Notes on a minibinder for a DUF7669 domain: what the site asks of each side chain

The target is the DUF7669 domain-containing protein from Paenibacillus. The patch addressed here poses a mixed chemical problem. Small hydroxyl side chains lie along a helix, positive charges sit among them, and nonpolar surface is scattered in between. A binder must satisfy the polar groups without wasting the limited greasy contact. The structures and the binding outcomes below all come from computation; nothing here has been measured.

Target sequence: MKSTCRDELLHATRSIVKAKGENRFTPKEAVEYMQRNNTNYAESTIRTHIVSKCCANVNRHHVKVFNDYERIGDGYYKVINL

Starting binder, a minibinder of 87 residues: MSERERRRLLRELERIRREFLRYVRRLRARGIKPTEEGYSPRPPSDPEKFALFMADVVEYHDSAEAVYLLMRYSDTLEELRELERAQ

Co-folded model of the target and the binder:
């Protein structure tokens, strides 16, 4: 079964916040992590997932979303389910 | 047939780009910086780079309009990537 961008991103963001000891990350950190791990996903795809498709508290005209991240301001996000 | 689909996707990207730039112009008219680094004098022409610019704006602002346009642009761009991979 193939991993999705959402799944790869969850692994990346969980790894980042665990290593930092602080539940906050930036989209840039997630992109850099996934690129170091040879992701096939484009940067724009990764960043779009974080800021929209996978962000629980973004107002997006009732488009279906995944509740993976919460926007906490100043370009920072947190992982909802560690 | 795939050339017709490619042109359709490029027109859609251009339509969304124009809508997004209208949004950015409204921000600028209100004296609001579109990104943390401020105003870019020339938005990128390349769709991949433009998507990154859109993401910069979305990350800096919590705007339903900007998020919606980014989602549409990203979906359209992915369709184009898939079409180009099939060539």
């Amino acid at each position: 079964m193939k991993s999705t961008c959402r799944d790869e991103l969850l692994h990346a963001t969980r790894s980042i916040v665990k290593a930092k000891g602080e539940n906050r990350f930036t989209p840039k950190e997630a992109v850099e992590y996934m690129q170091r791990n040879n992701t096939n996903y484009a940067e724009s795809t990764i960043r779009t997932h974080i800021v929209s498709k996978c962000c629980a508290n973004v107002n997006r005209h009732h488009v279906k979303v995944f509740n993976d991240y919460e926007r906490i301001g100043d370009g920072y996000y947190k992982v909802i389910n560690l | 047939m795939s050339e017709r689909e490619r042109r359709r996707l490029l027109r859609e990207l251009e339509r969304i780009r124009r809508e997004f730039l209208r949004y950015v112009r409204r921000l600028r008219a209100r004296g609001i910086k579109p990104t943390e680094e401020g105003y870019s004098p020339r938005p990128p022409s390349d769709p991949e780079k433009f998507a990154l610019f859109m993401a910069d704006v979305v990350e800096y602002h919590d705007s339903a309009e900007a998020v919606y346009l980014l989602m549409r642009y990203s979906d359209t761009l992915e369709e184009l990537r898939e079409l180009e991979r099939a060539q």

The target helices supply Pro27, Glu43, Ser44, Thr45, Arg47, Thr48, Val51, Ser52 and Lys53. Strand residues Arg71 and Tyr77 flank them, and loops add Asn59, His61 and Val63, among others. The binder meets this surface mainly with its helices 2 and 3. On helix 2, Glu48 hydrogen-bonds to target Ser44, Leu52 lies against Glu43 and Ser44, and Glu59 forms a salt bridge with Arg47. On helix 3, Leu70 and Ser74 touch Thr48, while Asp75 pairs with Lys53. Each round below is compared with the working design, meaning the best version so far.

Round 1. The replacement is A55E, on binder helix 2. If A55E is engineered into this binder, the target is predicted to find it a much looser partner, so the working design stays as it is. Ala55 rests against target Arg47. Glu55 has no reliably modelled position, even though its charge is opposite to that of Arg47. The likely reason is size: a longer, charged side chain may not fit where a methyl group did.

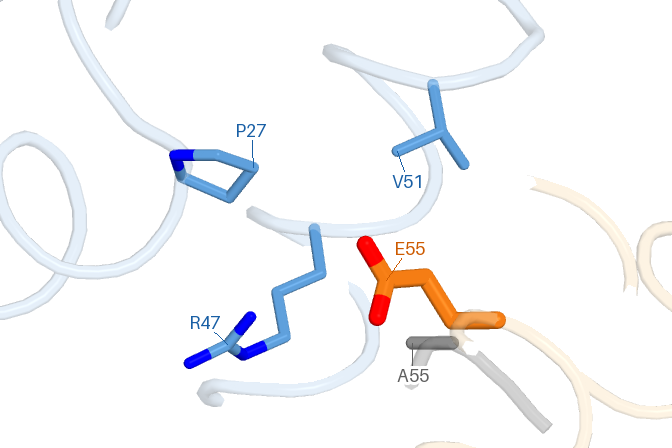
Close-up of A55E, with the old side chain in gray, the new one in orange and target residues Pro27, Arg47 and Val51 in blue. Only one of the repeated predictions is pictured each time, with dashes for its possible hydrogen bonds; the text follows the consensus of the predictions, so the two can differ.

Round 2. The replacement is L70V, on binder helix 3. After L70V, the binder is predicted to hold on to the target more tightly than the working design does, and the change is carried forward. Leu70 touches target Thr48; Val70 touches both Thr48 and Ser52. Binder Ser74 also gains a hydrogen bond to Thr48, while binder Ala64 loses its contact with Asn59. The smaller nonpolar side chain probably suits this stretch of short polar residues.

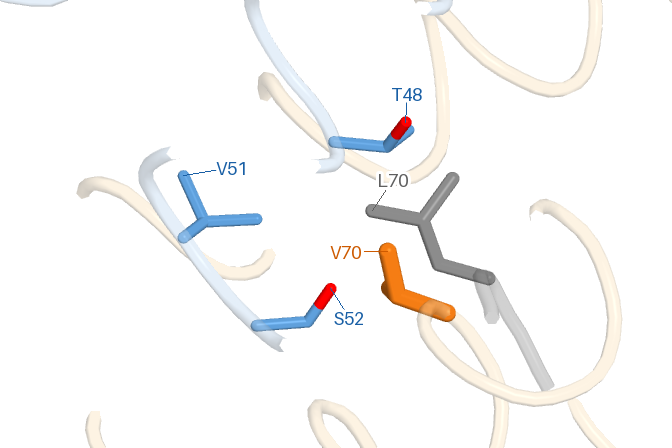
Close-up of L70V beside target residues Thr48, Val51 and Ser52.

Round 3. The replacement is E59D, near the end of binder helix 2. Now, when it comes to E59D, predicted binding to the target gets much worse, and Glu59 is retained. Glu59 lies against target Pro27 and Val51 and forms a salt bridge with Arg47. Asp59 keeps Val51 but loses Pro27 and Arg47, gaining a salt bridge with Arg71 and a hydrogen bond to Tyr77. The backbone hydrogen bond to Arg71 survives. The shorter side chain probably cannot cover Pro27 as well, and the new polar contacts do not appear to compensate.

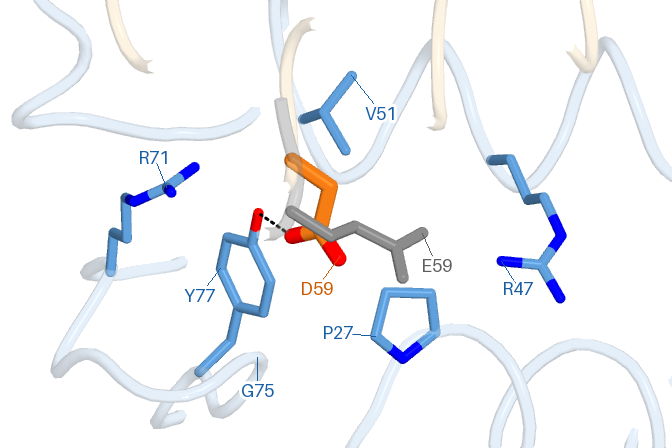
Close-up of E59D with target residues Pro27, Arg47, Val51, Arg71, Gly75 and Tyr77.

Round 4. The replacement is S74Q, on binder helix 3. All told, the S74Q variant is predicted to bind the target more weakly, and it is not kept. Ser74 both touches target Thr48 and hydrogen-bonds to it. Gln74 still touches Thr48, but the hydrogen bond is gone. The extra length of glutamine may be a poor match for this spot, though the contacts alone do not settle the matter.

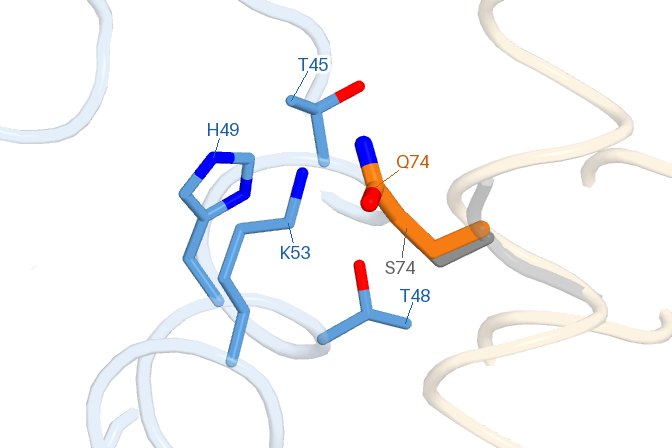
Close-up of S74Q near target residues Thr45, Thr48, His49 and Lys53.

Round 5. The replacement is L52F, on binder helix 2. L52F seems to diminish predicted affinity, and by a large margin, so Leu52 remains. Leu52 sits against target Glu43 and Ser44. Phe52 has no dependable placement in the model. A plausible reading is that the bulkier aromatic ring is not accommodated where leucine fits.

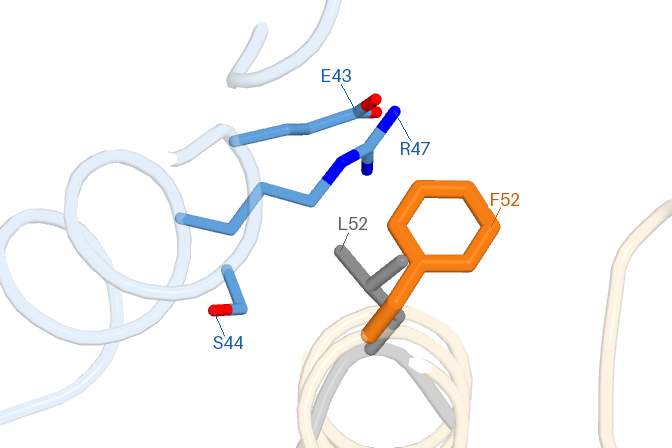
Close-up of L52F with target residues Glu43, Ser44 and Arg47.

Round 6. The replacement is S74V, at the helix 3 position already seen with glutamine. It seems that S74V, when placed in the working design, is inconsequential for predicted binding, and the working design is unchanged. Val74 gives up the hydrogen bond to target Thr48 but touches Ser44 as well as Thr48. Around it, binder Glu48 gains a hydrogen bond to the backbone of Ser44, while binder Arg81 loses its hydrogen bond to Ser44 and Val70 its contact with Thr48. These gains and losses may roughly cancel. The hydrogen bond from Ser74 therefore does not look essential.

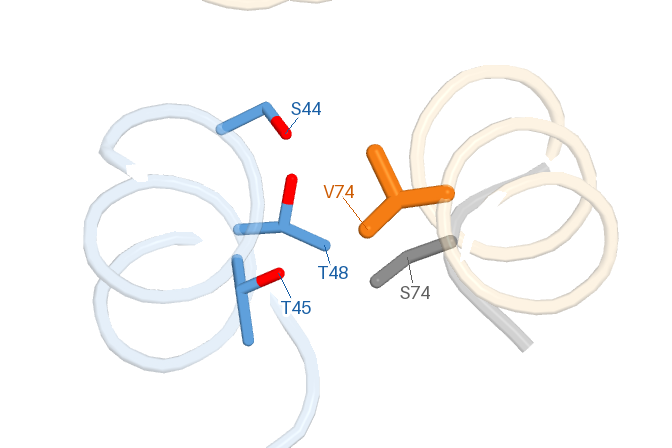
Close-up of S74V with target residues Ser44, Thr45 and Thr48.

Round 7. Three replacements arrive together: A51S on binder helix 2, and A64Y and V70T on helix 3. If A51S, A64Y and V70T are engineered into this binder, the target is predicted to find it a much looser partner; none is carried forward. Residues 51 and 64 make only marginal contact with the target before and after. The clearer change is at residue 70, where the contact with target Thr48 and Ser52 shrinks to a slight touch on Thr48. Binder Ser74 also loses its hydrogen bond to Thr48. The more polar threonine may be a weaker fit than valine, but the three effects cannot be separated.

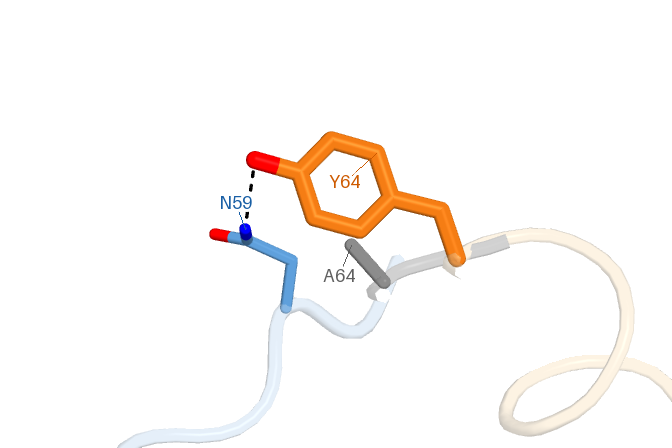
Close-up of A64Y, one of the three replacements, beside target residue Asn59.

Round 8. The replacement is E48V, on binder helix 2. After E48V, the binder is predicted to hold on to the target far more loosely than the working design does, and Glu48 stays. Glu48 hydrogen-bonds to target Ser44. Val48 cannot make that bond through its side chain, and the model gives it no settled position. Loss of this polar contact is the likely cost.

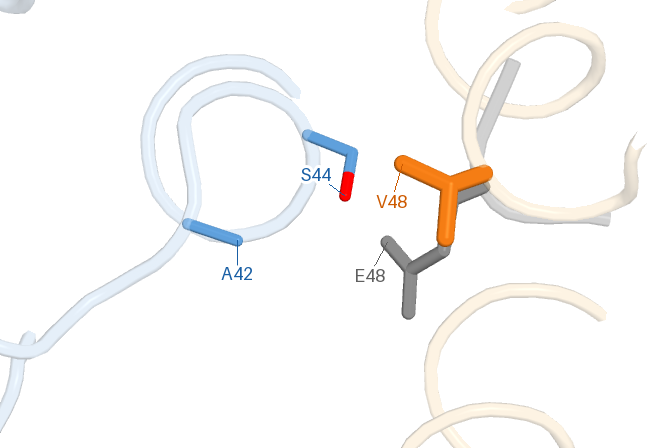
Close-up of E48V with target residues Ala42 and Ser44.

Round 9. The replacement is Y68H, on binder helix 3. Now, when it comes to Y68H, predicted binding to the target stays where it was, and the working design keeps Tyr68. Tyr68 lies against target Val63, whereas His68 has no lasting contact with the target. That contact therefore seems to contribute little in this setting.

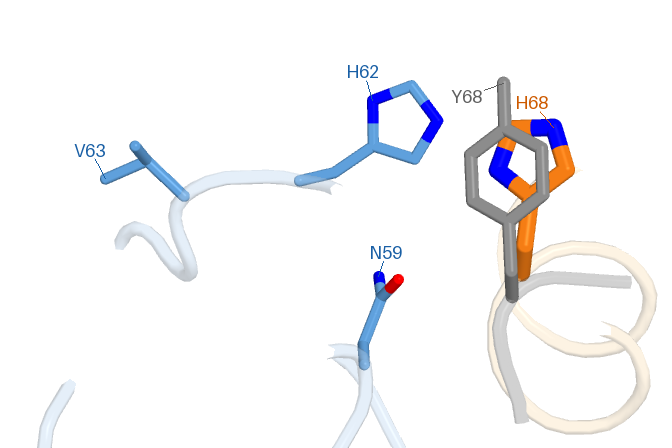
Close-up of Y68H near target residues Asn59, His62 and Val63.

Round 10. The replacement is L52M, returning to the helix 2 position where phenylalanine was tried. All told, the L52M variant is predicted to bind the target more weakly, so Leu52 is retained. Met52 touches the same target residues as Leu52, Glu43 and Ser44. The contacts do not explain the loss.

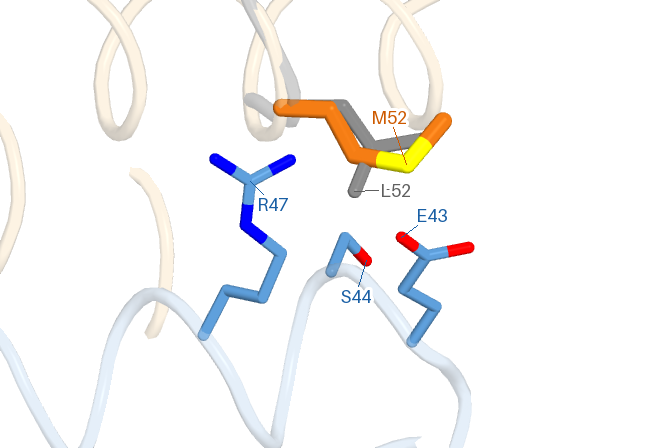
Close-up of L52M with target residues Glu43, Ser44 and Arg47.

Round 11. The replacement is E48H, on binder helix 2. E48H seems to diminish predicted affinity severely, and it is set aside. The hydrogen bond from Glu48 to target Ser44 gives way to a faint contact from His48. Binder Arg81 also loses its hydrogen bonds to Ser44 and Thr45. As with valine, the missing polar contact at Ser44 probably matters.

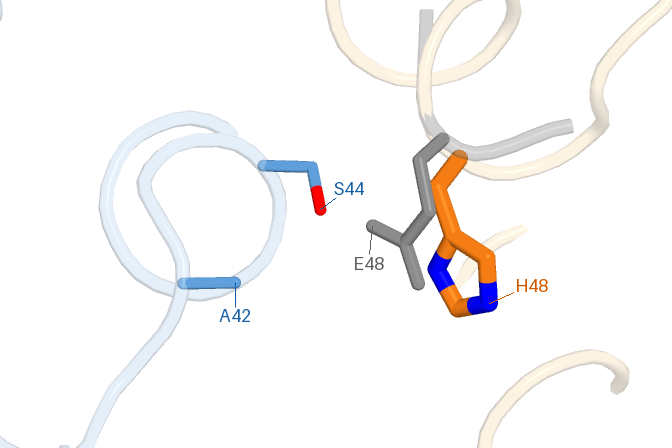
Close-up of E48H with target residues Ala42 and Ser44.

Round 12. The replacement is L52W, again on binder helix 2. It seems that L52W, when placed in the working design, is strongly unfavorable to predicted binding, and leucine stays. Leu52 contacts target Glu43 and Ser44, but Trp52 cannot be placed with confidence. As with phenylalanine, a large aromatic side chain is probably too bulky here.

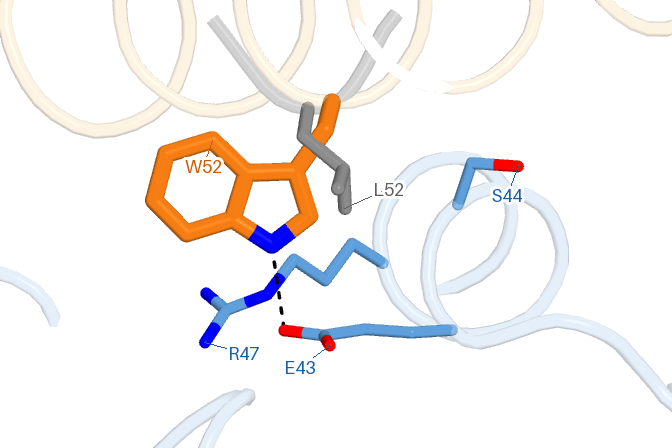
Close-up of L52W with target residues Glu43, Ser44 and Arg47.

Round 13. Three replacements on binder helix 3 come together: A64P, Y68M and S74Q. If A64P, Y68M and S74Q are engineered into this binder, the target is predicted to find it a much looser partner, and all three are dropped. Residue 64 trades a slight contact with target Asn59 for one with Val58, and residue 68 moves from Val63 to His62. Gln74 hydrogen-bonds to both Thr45 and Thr48, yet the design still suffers. Proline often disturbs helices, which may contribute, but the set does not isolate a cause.

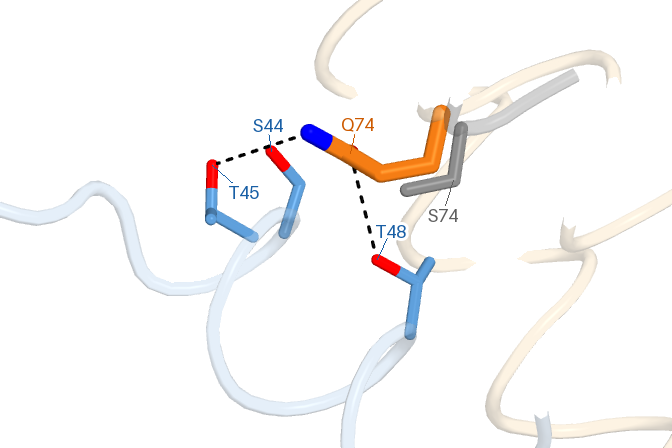
Close-up of S74Q, one of the three replacements, with target residues Ser44, Thr45 and Thr48.

Round 14. The replacement is V67A, on binder helix 3. After V67A, the binder is predicted to hold on to the target more tightly than the working design does, and Ala67 is carried forward. Val67 lies against target Ser52 and Val58; Ala67 only grazes Val51, Ser52 and Val58. Meanwhile, binder Val70 gains contact with Val51. The smaller side chain may relieve crowding, making its own lighter contact an acceptable price.

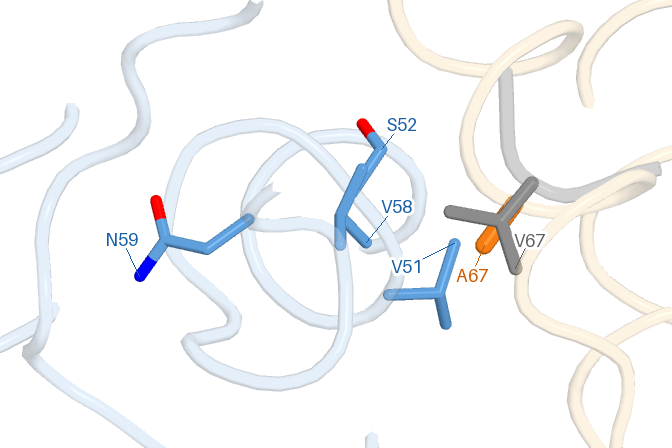
Close-up of V67A with target residues Val51, Ser52, Val58 and Asn59.

Round 15. Three replacements come together: E59M on binder helix 2, D62G in the following loop, and V70L on helix 3, which restores the starting leucine. Now, when it comes to E59M, D62G and V70L, predicted binding to the target gets better, and all three enter the working design. Met59 gives up the salt bridge with target Arg47 but touches Pro27, Gly75 and Tyr77, keeping its backbone hydrogen bond to Arg71. Gly62 loses the salt bridge that Asp62 made with Arg71. Leu70 touches Thr48 alone, while binder Glu48 gains a hydrogen bond to the backbone of Ser44. Methionine's nonpolar side chain probably suits Pro27 and Tyr77, though the gain belongs to the set.

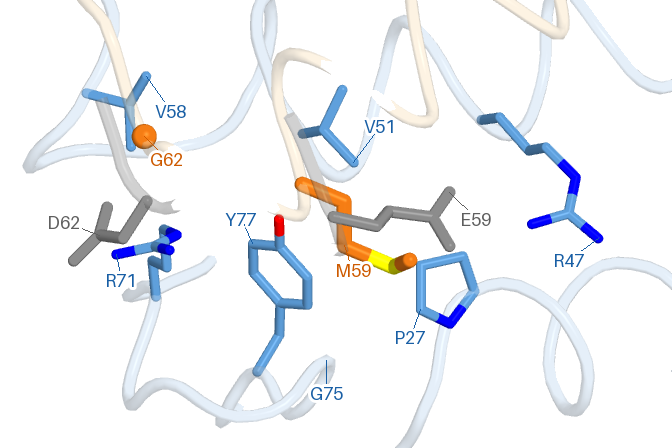
Close-up of E59M and D62G with target residues Pro27, Arg47, Val51, Val58, Arg71, Gly75 and Tyr77.

Round 16. Three replacements come together: E48Q on binder helix 2, and A64L and L77I on helix 3. All told, the E48Q, A64L and L77I variant is predicted to bind the target more weakly, and the working design stands. Gln48 keeps a hydrogen bond to target Ser44 but loses the one to that residue's backbone. Leu64 gains firmer contact with Val58, while Ile77 loses a slight contact with Ser44. The reduced hydrogen bonding at residue 48 may contribute, but no single replacement can be blamed.

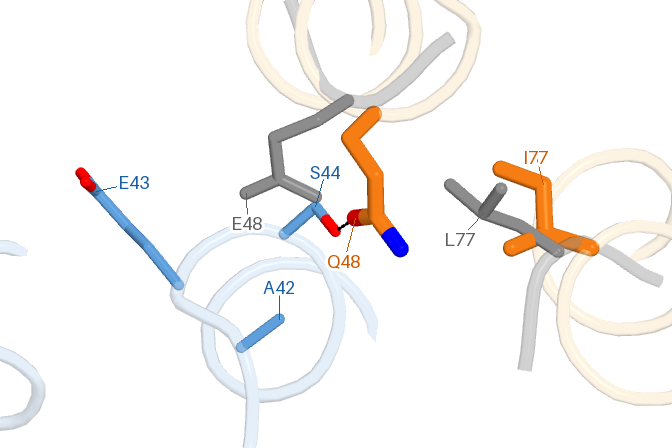
Close-up of E48Q and L77I with target residues Ala42, Glu43 and Ser44.

The best design overall is the one from round 15. It differs from the start by E59M, D62G and V67A, and is predicted to bind far more strongly.

Final binder sequence: MSERERRRLLRELERIRREFLRYVRRLRARGIKPTEEGYSPRPPSDPEKFALFMADVVMYHGSAEAAYLLMRYSDTLEELRELERAQ

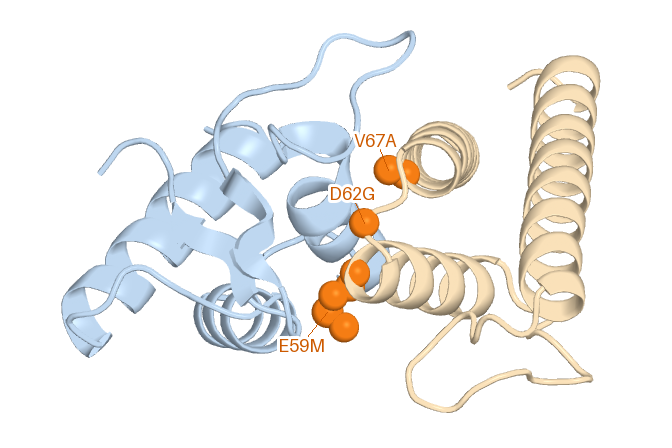
The whole final complex, with the target in pale blue, the binder in pale orange and the side chains that differ from the start shown as orange spheres.

What this target wants, as far as the predictions go, is a binder whose helix 2 keeps Glu48 for Ser44 and Leu52 against Glu43 and Ser44. Valine or histidine at 48 is costly, as are large aromatics at 52; even methionine at 52 is disfavored. Position 55, facing Arg47, favors small alanine over glutamate. At 59, the predictions favor a side chain that covers Pro27: aspartate does poorly, while methionine appears in a winning set alongside glycine at 62.

On helix 3, alanine is favored over valine at 67. Position 70 favors a nonpolar side chain near Thr48, but the choice between valine and leucine seems to depend on its surroundings. Position 74 accepts serine or valine, while glutamine is disfavored on its own. Position 68 tolerates histidine in place of tyrosine. Asp75 pairs with Lys53 in the final model, but no replacement tests it. Changes at 64 appear only in losing sets, so their own effect remains open. The broad advice is to match size first, keep the polar contact at Ser44, and not assume that an added hydrogen bond or salt bridge will improve predicted binding.